A nanobody against a Streptomyces DUF5133 domain-containing protein

The surface this nanobody covered was mostly one helix of a DUF5133 domain-containing protein from Streptomyces: a strip of alanines and leucines bordered by charged side chains, with a second helix alongside. Every complex described here was modelled, and every binding outcome was a prediction rather than a measurement.

The target: MITPHTQVLRVLLARYAEACARLLEHDTAASRGFLRDTAHTLCVVTGTCGIKDALATADRLLATVATEQSDAAVRPDGASRDQAGQTLAV

The starting nanobody: QVQLVESGGGLVQPGGSLRLSCVDSRSLSSGYISNWYRQAPGKERELVAALIIGGVAYYADSVKGRFTISRDNAKNTVYLQMRDLKPEDTAVYYCNLIDPVTVKAGPWGQGTQVTVSS

In silico complex, binder last:
């Protein structure tokens, strides 16, 4: 059964968190670009027009899935080197 | 007035564990990104871990699998659980909170020293 892109949301949220945190440390053209691109992708995937609404929408979607399945995040960095072929709990 | 206070550092042998704490004297916003950074002597401050909504975390490759970031909202505390510590983890560790909409954070705290001596 297809979930509403929960794994994609987790990967993008991890990248967004990284982008914000890196900008705080090194405010460069590269870090600004990384932040802008990640924020844009989150908006596209969530169908929203701005990062505030994108984050709120992502939060609701993840909360709905967590209520139904209670899955824990497996790889916070979103690595595609798949563990055991599925989301790794704990 | 609004301050982040890091604690839990210390001297530990390689392979050991420590849990760092970061307390916000006012309160933590559940919507803020909670972050840990570290700075070793002679190096620039580097991102270690970041925790955002949905329990989603980012970890630097150098600490992945060994460190776990978490938050206890009842205690207004962000934790960094460090396991399998190595000499290269020696640094002053800092936490910070970032408003993910404005990408702004408060001032840095004093940090907490972690020393892993071989």
């Amino acid at each position: 059964m297809i979930t509403p892109h929960t794994q994609v949301l987790r990967v993008l949220l991890a990248r967004y968190a990284e982008a914000c945190a890196r900008l705080l440390e090194h405010d460069t053209a590269a870090s600004r670009g990384f932040l802008r691109d990640t924020a844009h992708t989150l908006c596209v995937v969530t169908g929203t027009c701005g990062i505030k609404d994108a984050l709120a929408t992502a939060d609701r979607l993840l909360a709905t899935v967590a209520t139904e399945q209670s899955d824990a995040a497996v790889r916070p960095d979103g690595a595609s080197r798949d563990q055991a072929g599925q989301t790794l709990a704990v | 007035q609004v301050q982040l206070v890091e604690s839990g550092g210390g001297l530990v042998q390689p392979g050991g564990s420590l849990r760092l704490s970061c307390v916000d004297s006012r309160s933590l916003s559940s919507g803020y990104i909670s972050n840990w950074y570290r700075q070793a002597p002679g190096k620039e401050r580097e991102l270690v871990a970041a925790l955002i909504i949905g329990g989603v975390a980012y970890y630097a490759d150098s600490v992945k699998g060994r460190f776990t970031i978490s938050r206890d909202n009842a205690k207004n505390t962000v934790y960094l659980q460090m396991r399998d510590l190595k000499p290269e983890d020696t640094a002053v560790y800092y936490c910070n909170l970032i408003d993910p909409v404005t990408v702004k954070a408060g001032p840095w705290g004093q940090g907490t020293q972690v020393t892993v001596s071989s």

Residues are numbered sequentially along each chain, not by an antibody scheme. At the outset, the binder's CDR2 lay over target Arg10, Leu13 and Ala17, its framework met Ala21 and Leu24, and its CDR3 reached from Cys20 across to Leu55. Each step mutated the best design so far, the parent sequence.

1. When I52Y/P100V went into the binder, predicted affinity fell sharply. Binder Ile52 had rested on target Leu13 and Ala17, while Pro100 had touched target Leu55 and made a backbone hydrogen bond to Tyr16. The variant could not be placed reliably, so crowding by the tyrosine was only a guess.

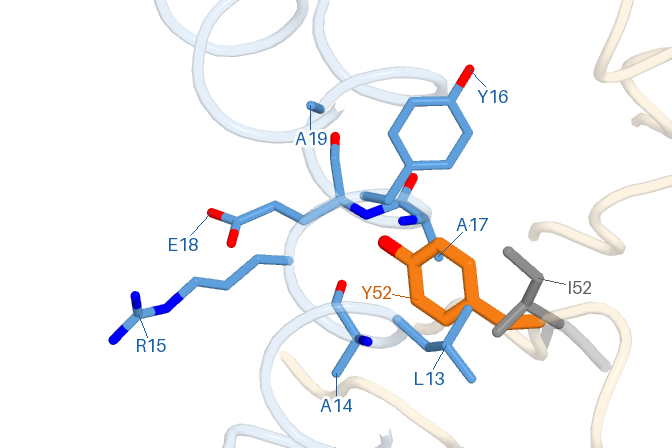
I52Y laid onto the parent's pose, with the old side chain gray, the new one orange, and target residues including Leu13 and Ala17 blue. The close-ups each come from a single predicted structure, whose polar contacts are dashed; the description keeps to bonds found in a majority of the models.

2. With S29I/P100M adopted, the target was expected to be held far more weakly. Binder position 29 stayed off the interface, and Met100 kept proline's contacts while adding packing against target Tyr16. However, binder Tyr37 lost its hydrogen bond to the target's Ala21 backbone and its contact with Leu24, and binder Leu47 left target Glu18, suggesting a loosened framework grip.

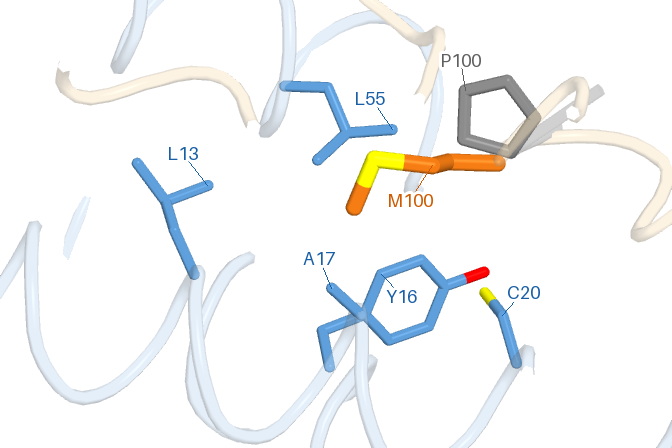
P100M beside target Tyr16 and Leu55.

3. Taken as a pair, A57I/V101L appeared to disfavor modelled binding strongly. Binder Leu101 reached target Ile51 as well as Lys52, but position 57 gave up its faint touch on target Ala14. The same three framework contacts disappeared, probably outweighing the added one.

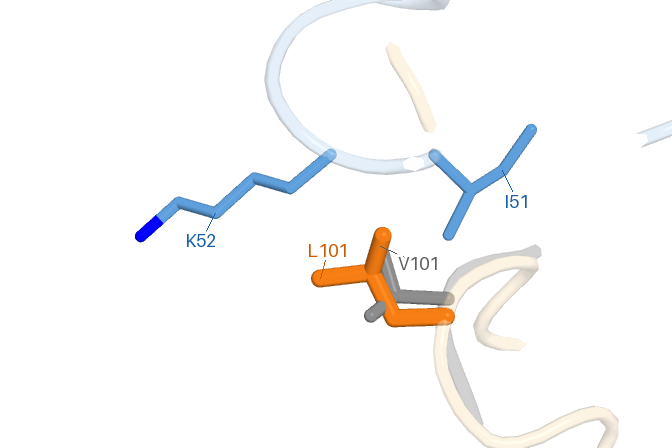
V101L beside target Ile51 and Lys52.

4. In terms of predicted binding, Y59F left the binder about on par with the parent sequence. Neither ring made lasting contact with the target, so the hydroxyl presumably mattered little. The mutation was not kept.

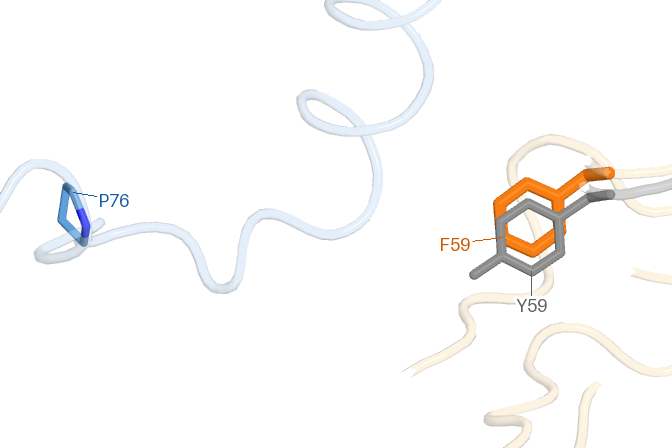
Y59F with target Pro76.

5. Binding was computed for Y58N, and the result was a loss relative to the parent sequence. Binder Tyr58 had lain against target Glu18 and hydrogen-bonded to Arg22. Asparagine, apparently too short for either job, merely grazed target Ala14, and binder Tyr37 also let go of target Ala21 and Leu24.

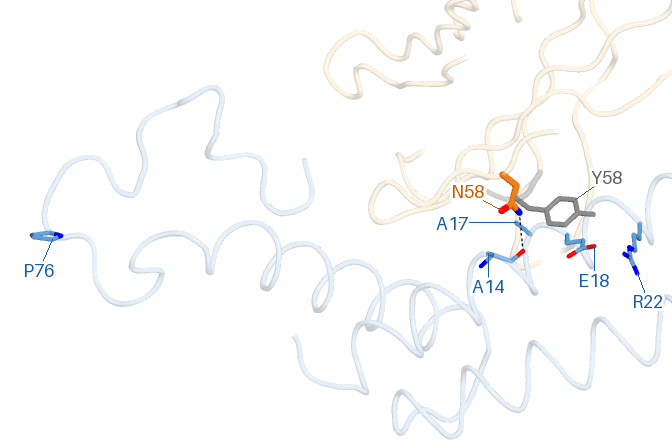
Y58N with target Ala14, Glu18 and Arg22.

6. When V56Q/P100F was introduced, predicted affinity dropped steeply. Binder Val56 had nestled among target Arg10, Leu13 and Ala14, and Pro100 against target Leu55. Both sites received larger side chains, but no trustworthy pose emerged to show which was responsible.

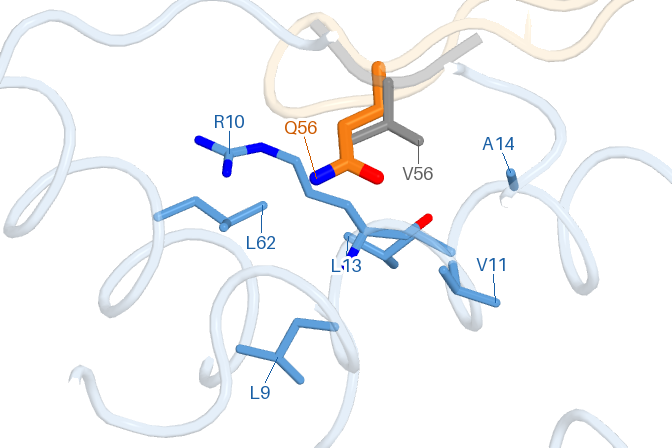
V56Q laid onto the parent's pose, near target Arg10, Leu13 and Ala14.

7. Had I98V/V101L been adopted, the target would have been held more weakly, by the prediction. Binder Ile98 had packed against target Cys20, Ala21 and Leu24; valine, one carbon smaller, only brushed Cys20 and Leu24. Binder Tyr37 lost Leu24 too. Leu101 again added target Ile51, which seemingly did not repay the thinner central packing.

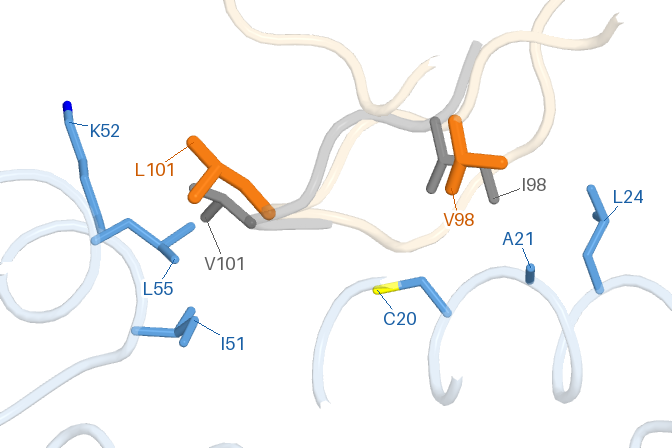
I98V/V101L with target Cys20, Ala21, Leu24, Ile51 and Lys52.

8. Taken together, I33F/N35D appeared highly unfavorable to predicted binding. Binder position 33 traded target Cys20 for Tyr16, and position 35 lost its light touch on target Ala21. The pose shifted, shedding the same framework contacts as in step 2. Either the bulky ring or a charge near a nonpolar surface could have been the cause.

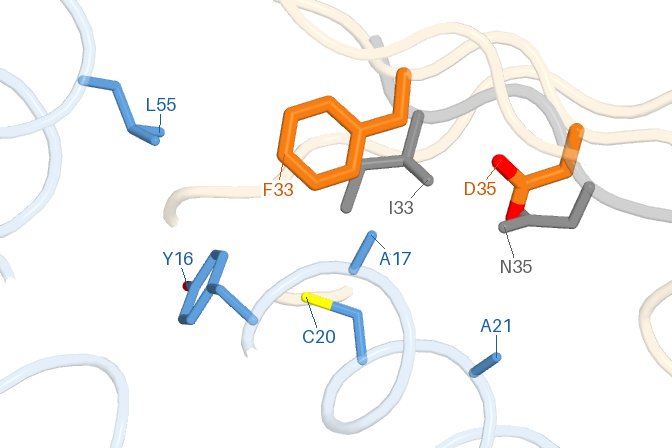
I33F/N35D with target Tyr16, Ala17, Cys20 and Ala21.

9. For binding the target, A57L was predicted to make the binder far inferior to the parent sequence. Binder Ala57 had scarcely met target Ala14, and leucine found no steady partner. Yet the binder moved, its Ile52 gaining Ala14 while Tyr37 and Leu47 lost those same contacts. Bulk here seemed to act indirectly, on how the nanobody sat.

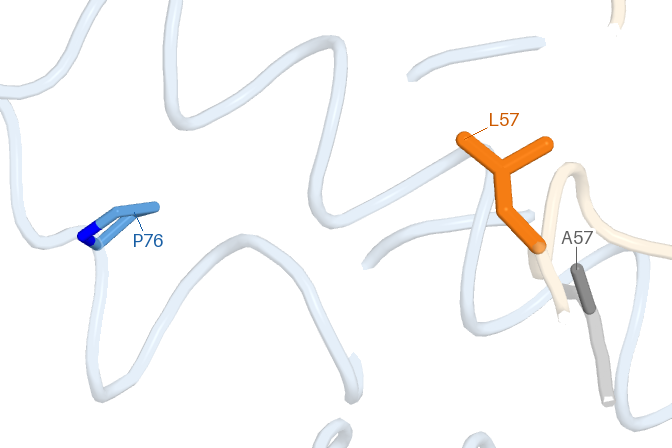
A57L with target Pro76.

10. Binding was modelled for A57V/P100F, and the result was a heavy loss. Small side chains near target Ala14 and Leu55 were both enlarged, and no dependable pose remained to explain the effect. The starting design was still the parent sequence.

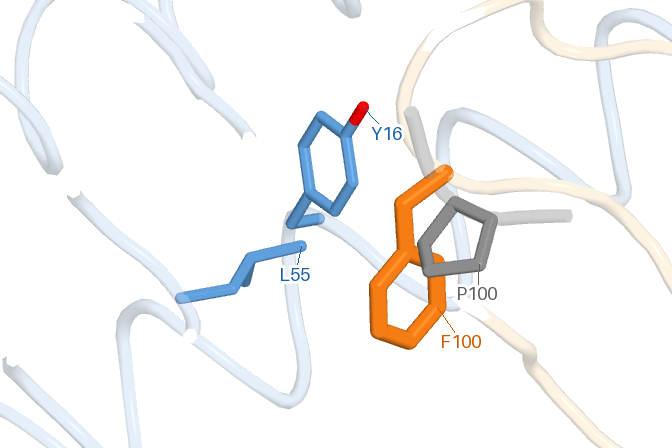
P100F with target Tyr16 and Leu55.

11. When P100R/A105P was put in, predicted affinity rose, and the variant became the parent sequence. Binder Arg100 preserved the backbone bond to target Tyr16 and the packing on Leu55, and added a salt bridge to Asp59. Pro105 met target Leu24 as alanine had. Binder Ile33 and Ile52 gained target Tyr16, while Val103 lost target Leu23. The charge pair was a plausible cause, though the proline may have shared the credit.

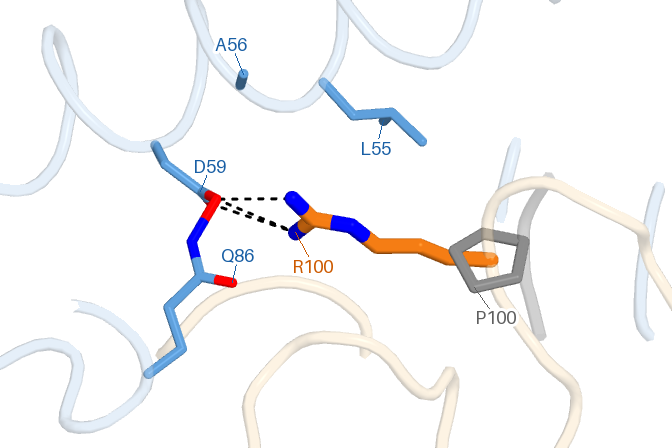
P100R near target Leu55 and Asp59, with the old binder laid onto the new pose.

12. With S29D/N35M in place, the predicted hold on the target was much weaker. Binder position 29 still had no steady contact, while Met35 pressed on target Ala21 and Leu24, where asparagine had hardly reached Ala21. These contacts did not explain the loss.

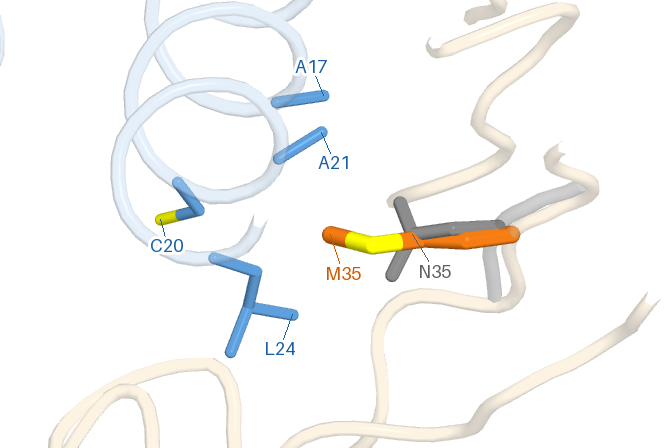
N35M beside target Ala21 and Leu24.

13. Taken on its own, R100T appeared to disfavor computed binding. Threonine kept the backbone bond to target Tyr16 and the contact with Leu55, but not the salt bridge to Asp59. This single change supported the idea that arginine's reach and charge mattered.

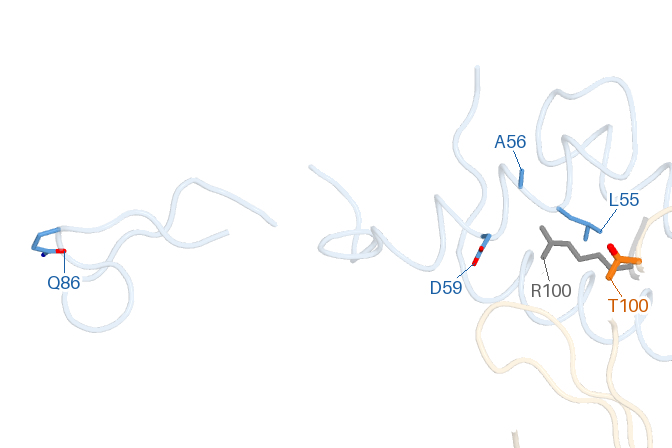
R100T near target Leu55 and Asp59.

14. In modelled binding, S29T/A50D made the binder inferior to the parent sequence. Binder Thr29 stayed out of contact, and Asp50 set a carboxylate against target Ala17, which offered no compensating charge. The pose shifted: binder Glu44 gained a hydrogen bond to target His26, but Ile33 and Ile52 lost target Tyr16, and Ile52 also Ala17. Stripping water from the aspartate may have been costly.

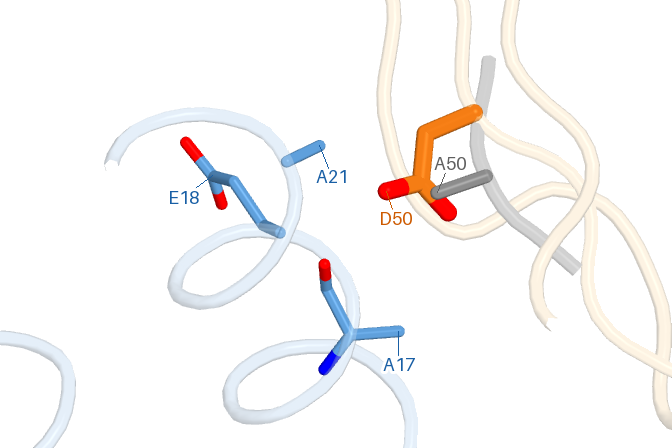
A50D with target Ala17, Glu18 and Ala21.

15. Binding was predicted for I52W, and the result was a large loss. Binder Ile52 had fitted against target Leu13, Tyr16 and Ala17. Tryptophan retained only Leu13, which binder Ile53 and Val56 no longer touched, suggesting that the ring was too big and propped the loop away.

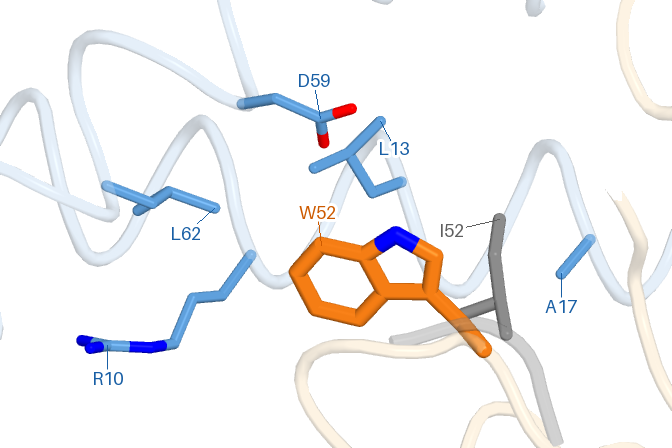
I52W near target Leu13 and Ala17, with the old binder laid onto the new pose.

16. When V56D entered the binder, predicted affinity rose, and the mutation was carried forward. Valine had touched target Arg10, Leu13 and Ala14; aspartate concentrated on Arg10, adding a hydrogen bond between the two backbones. Although some packing was lost elsewhere, an acid beside this arginine was apparently the better match.

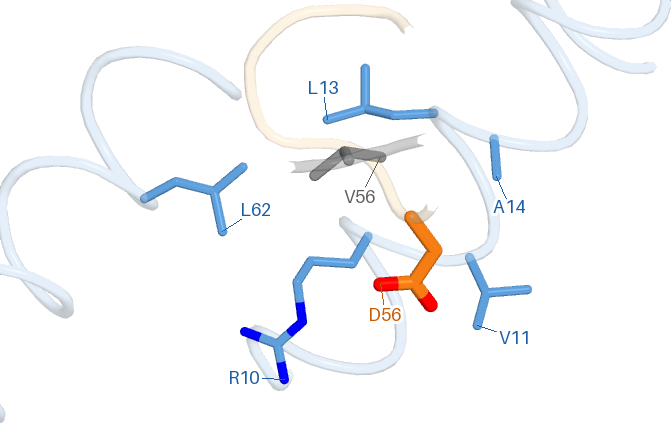
V56D with target Arg10, Leu13 and Ala14.

17. Had A50M/G55F been adopted, the target would have been held far more weakly, according to the model. Binder Phe55 covered target Leu13, Ala14 and Ala17, much more than glycine had, and position 50 moved from target Ala17 to Ala21. In the shifted pose, binder Tyr37 lost Ala21 and Ile33 lost Ala17. The new bulk seemed to displace established contacts.

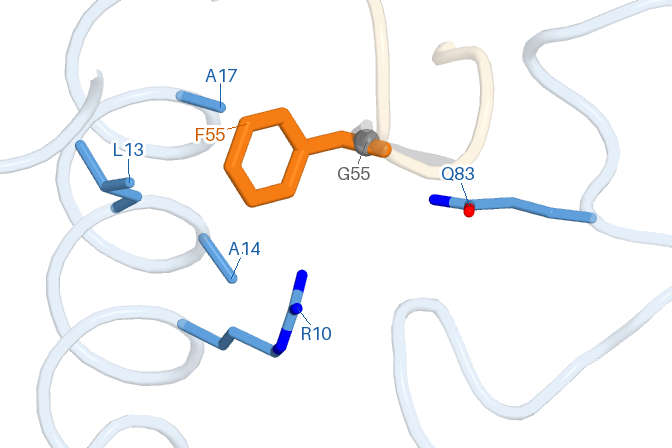
G55F near target Leu13, Ala14 and Ala17, with the old binder laid onto the new pose.

18. Taken as a pair, N35T/G106L appeared to favor predicted binding, and both mutations were kept. Binder Thr35 only skimmed target Ala21, like asparagine before it, and position 106 had no steady contact either way. Binder Ile98 regained target Ala21, perhaps through better support of CDR3, but the contacts gave no direct explanation.

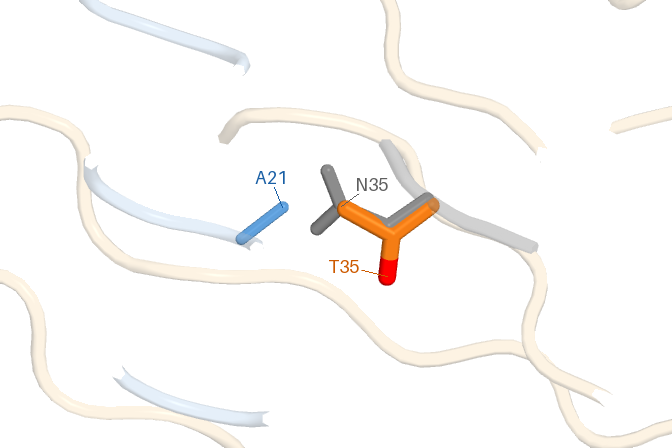
N35T beside target Ala21.

The best design overall carried N35T/V56D/P100R/A105P/G106L and was predicted to bind far better than the start. Its interface was modelled with confidence and included a salt bridge from binder Asp56 to target Arg10.

The final nanobody: QVQLVESGGGLVQPGGSLRLSCVDSRSLSSGYISTWYRQAPGKERELVAALIIGGDAYYADSVKGRFTISRDNAKNTVYLQMRDLKPEDTAVYYCNLIDRVTVKPLPWGQGTQVTVSS

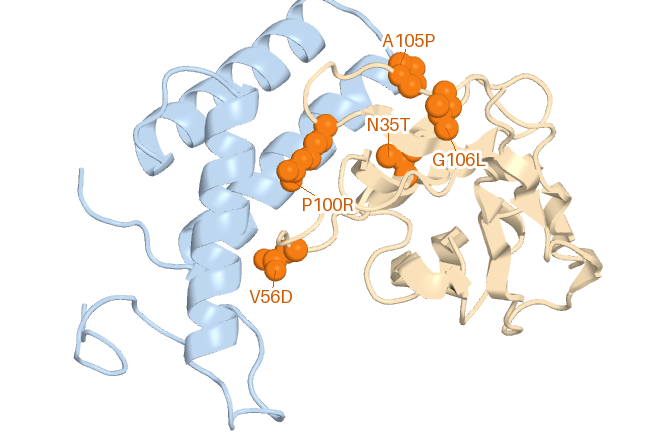
The whole final complex, with the target pale blue, the binder pale orange, and side chains that differ from the start as orange spheres.

What the predictions favored on this target was a closely fitted nonpolar center with complementary charges at its edges. Binder Ile33, Ile52 and Ile98 supplied medium-sized aliphatic side chains for the strip from target Leu13 to Leu24, helped by the binder's Val103, Pro105 and Trp108. Tyrosines at binder positions 37 and 58 combined packing with hydrogen bonds to the target's Ala21 backbone and Arg22. At the rim, the models favored an acid at binder position 56 for target Arg10, and a long basic side chain at 100 for target Asp59.

They argued against aromatic bulk at binder position 52, larger side chains at 57, and shortening Tyr58. Changes to binder Ile33, Ala50, Gly55 and Ile98 also fared poorly, though only paired mutations tested them. Added contacts were not enough: every variant that loosened binder Tyr37 from the helix was predicted to bind more weakly.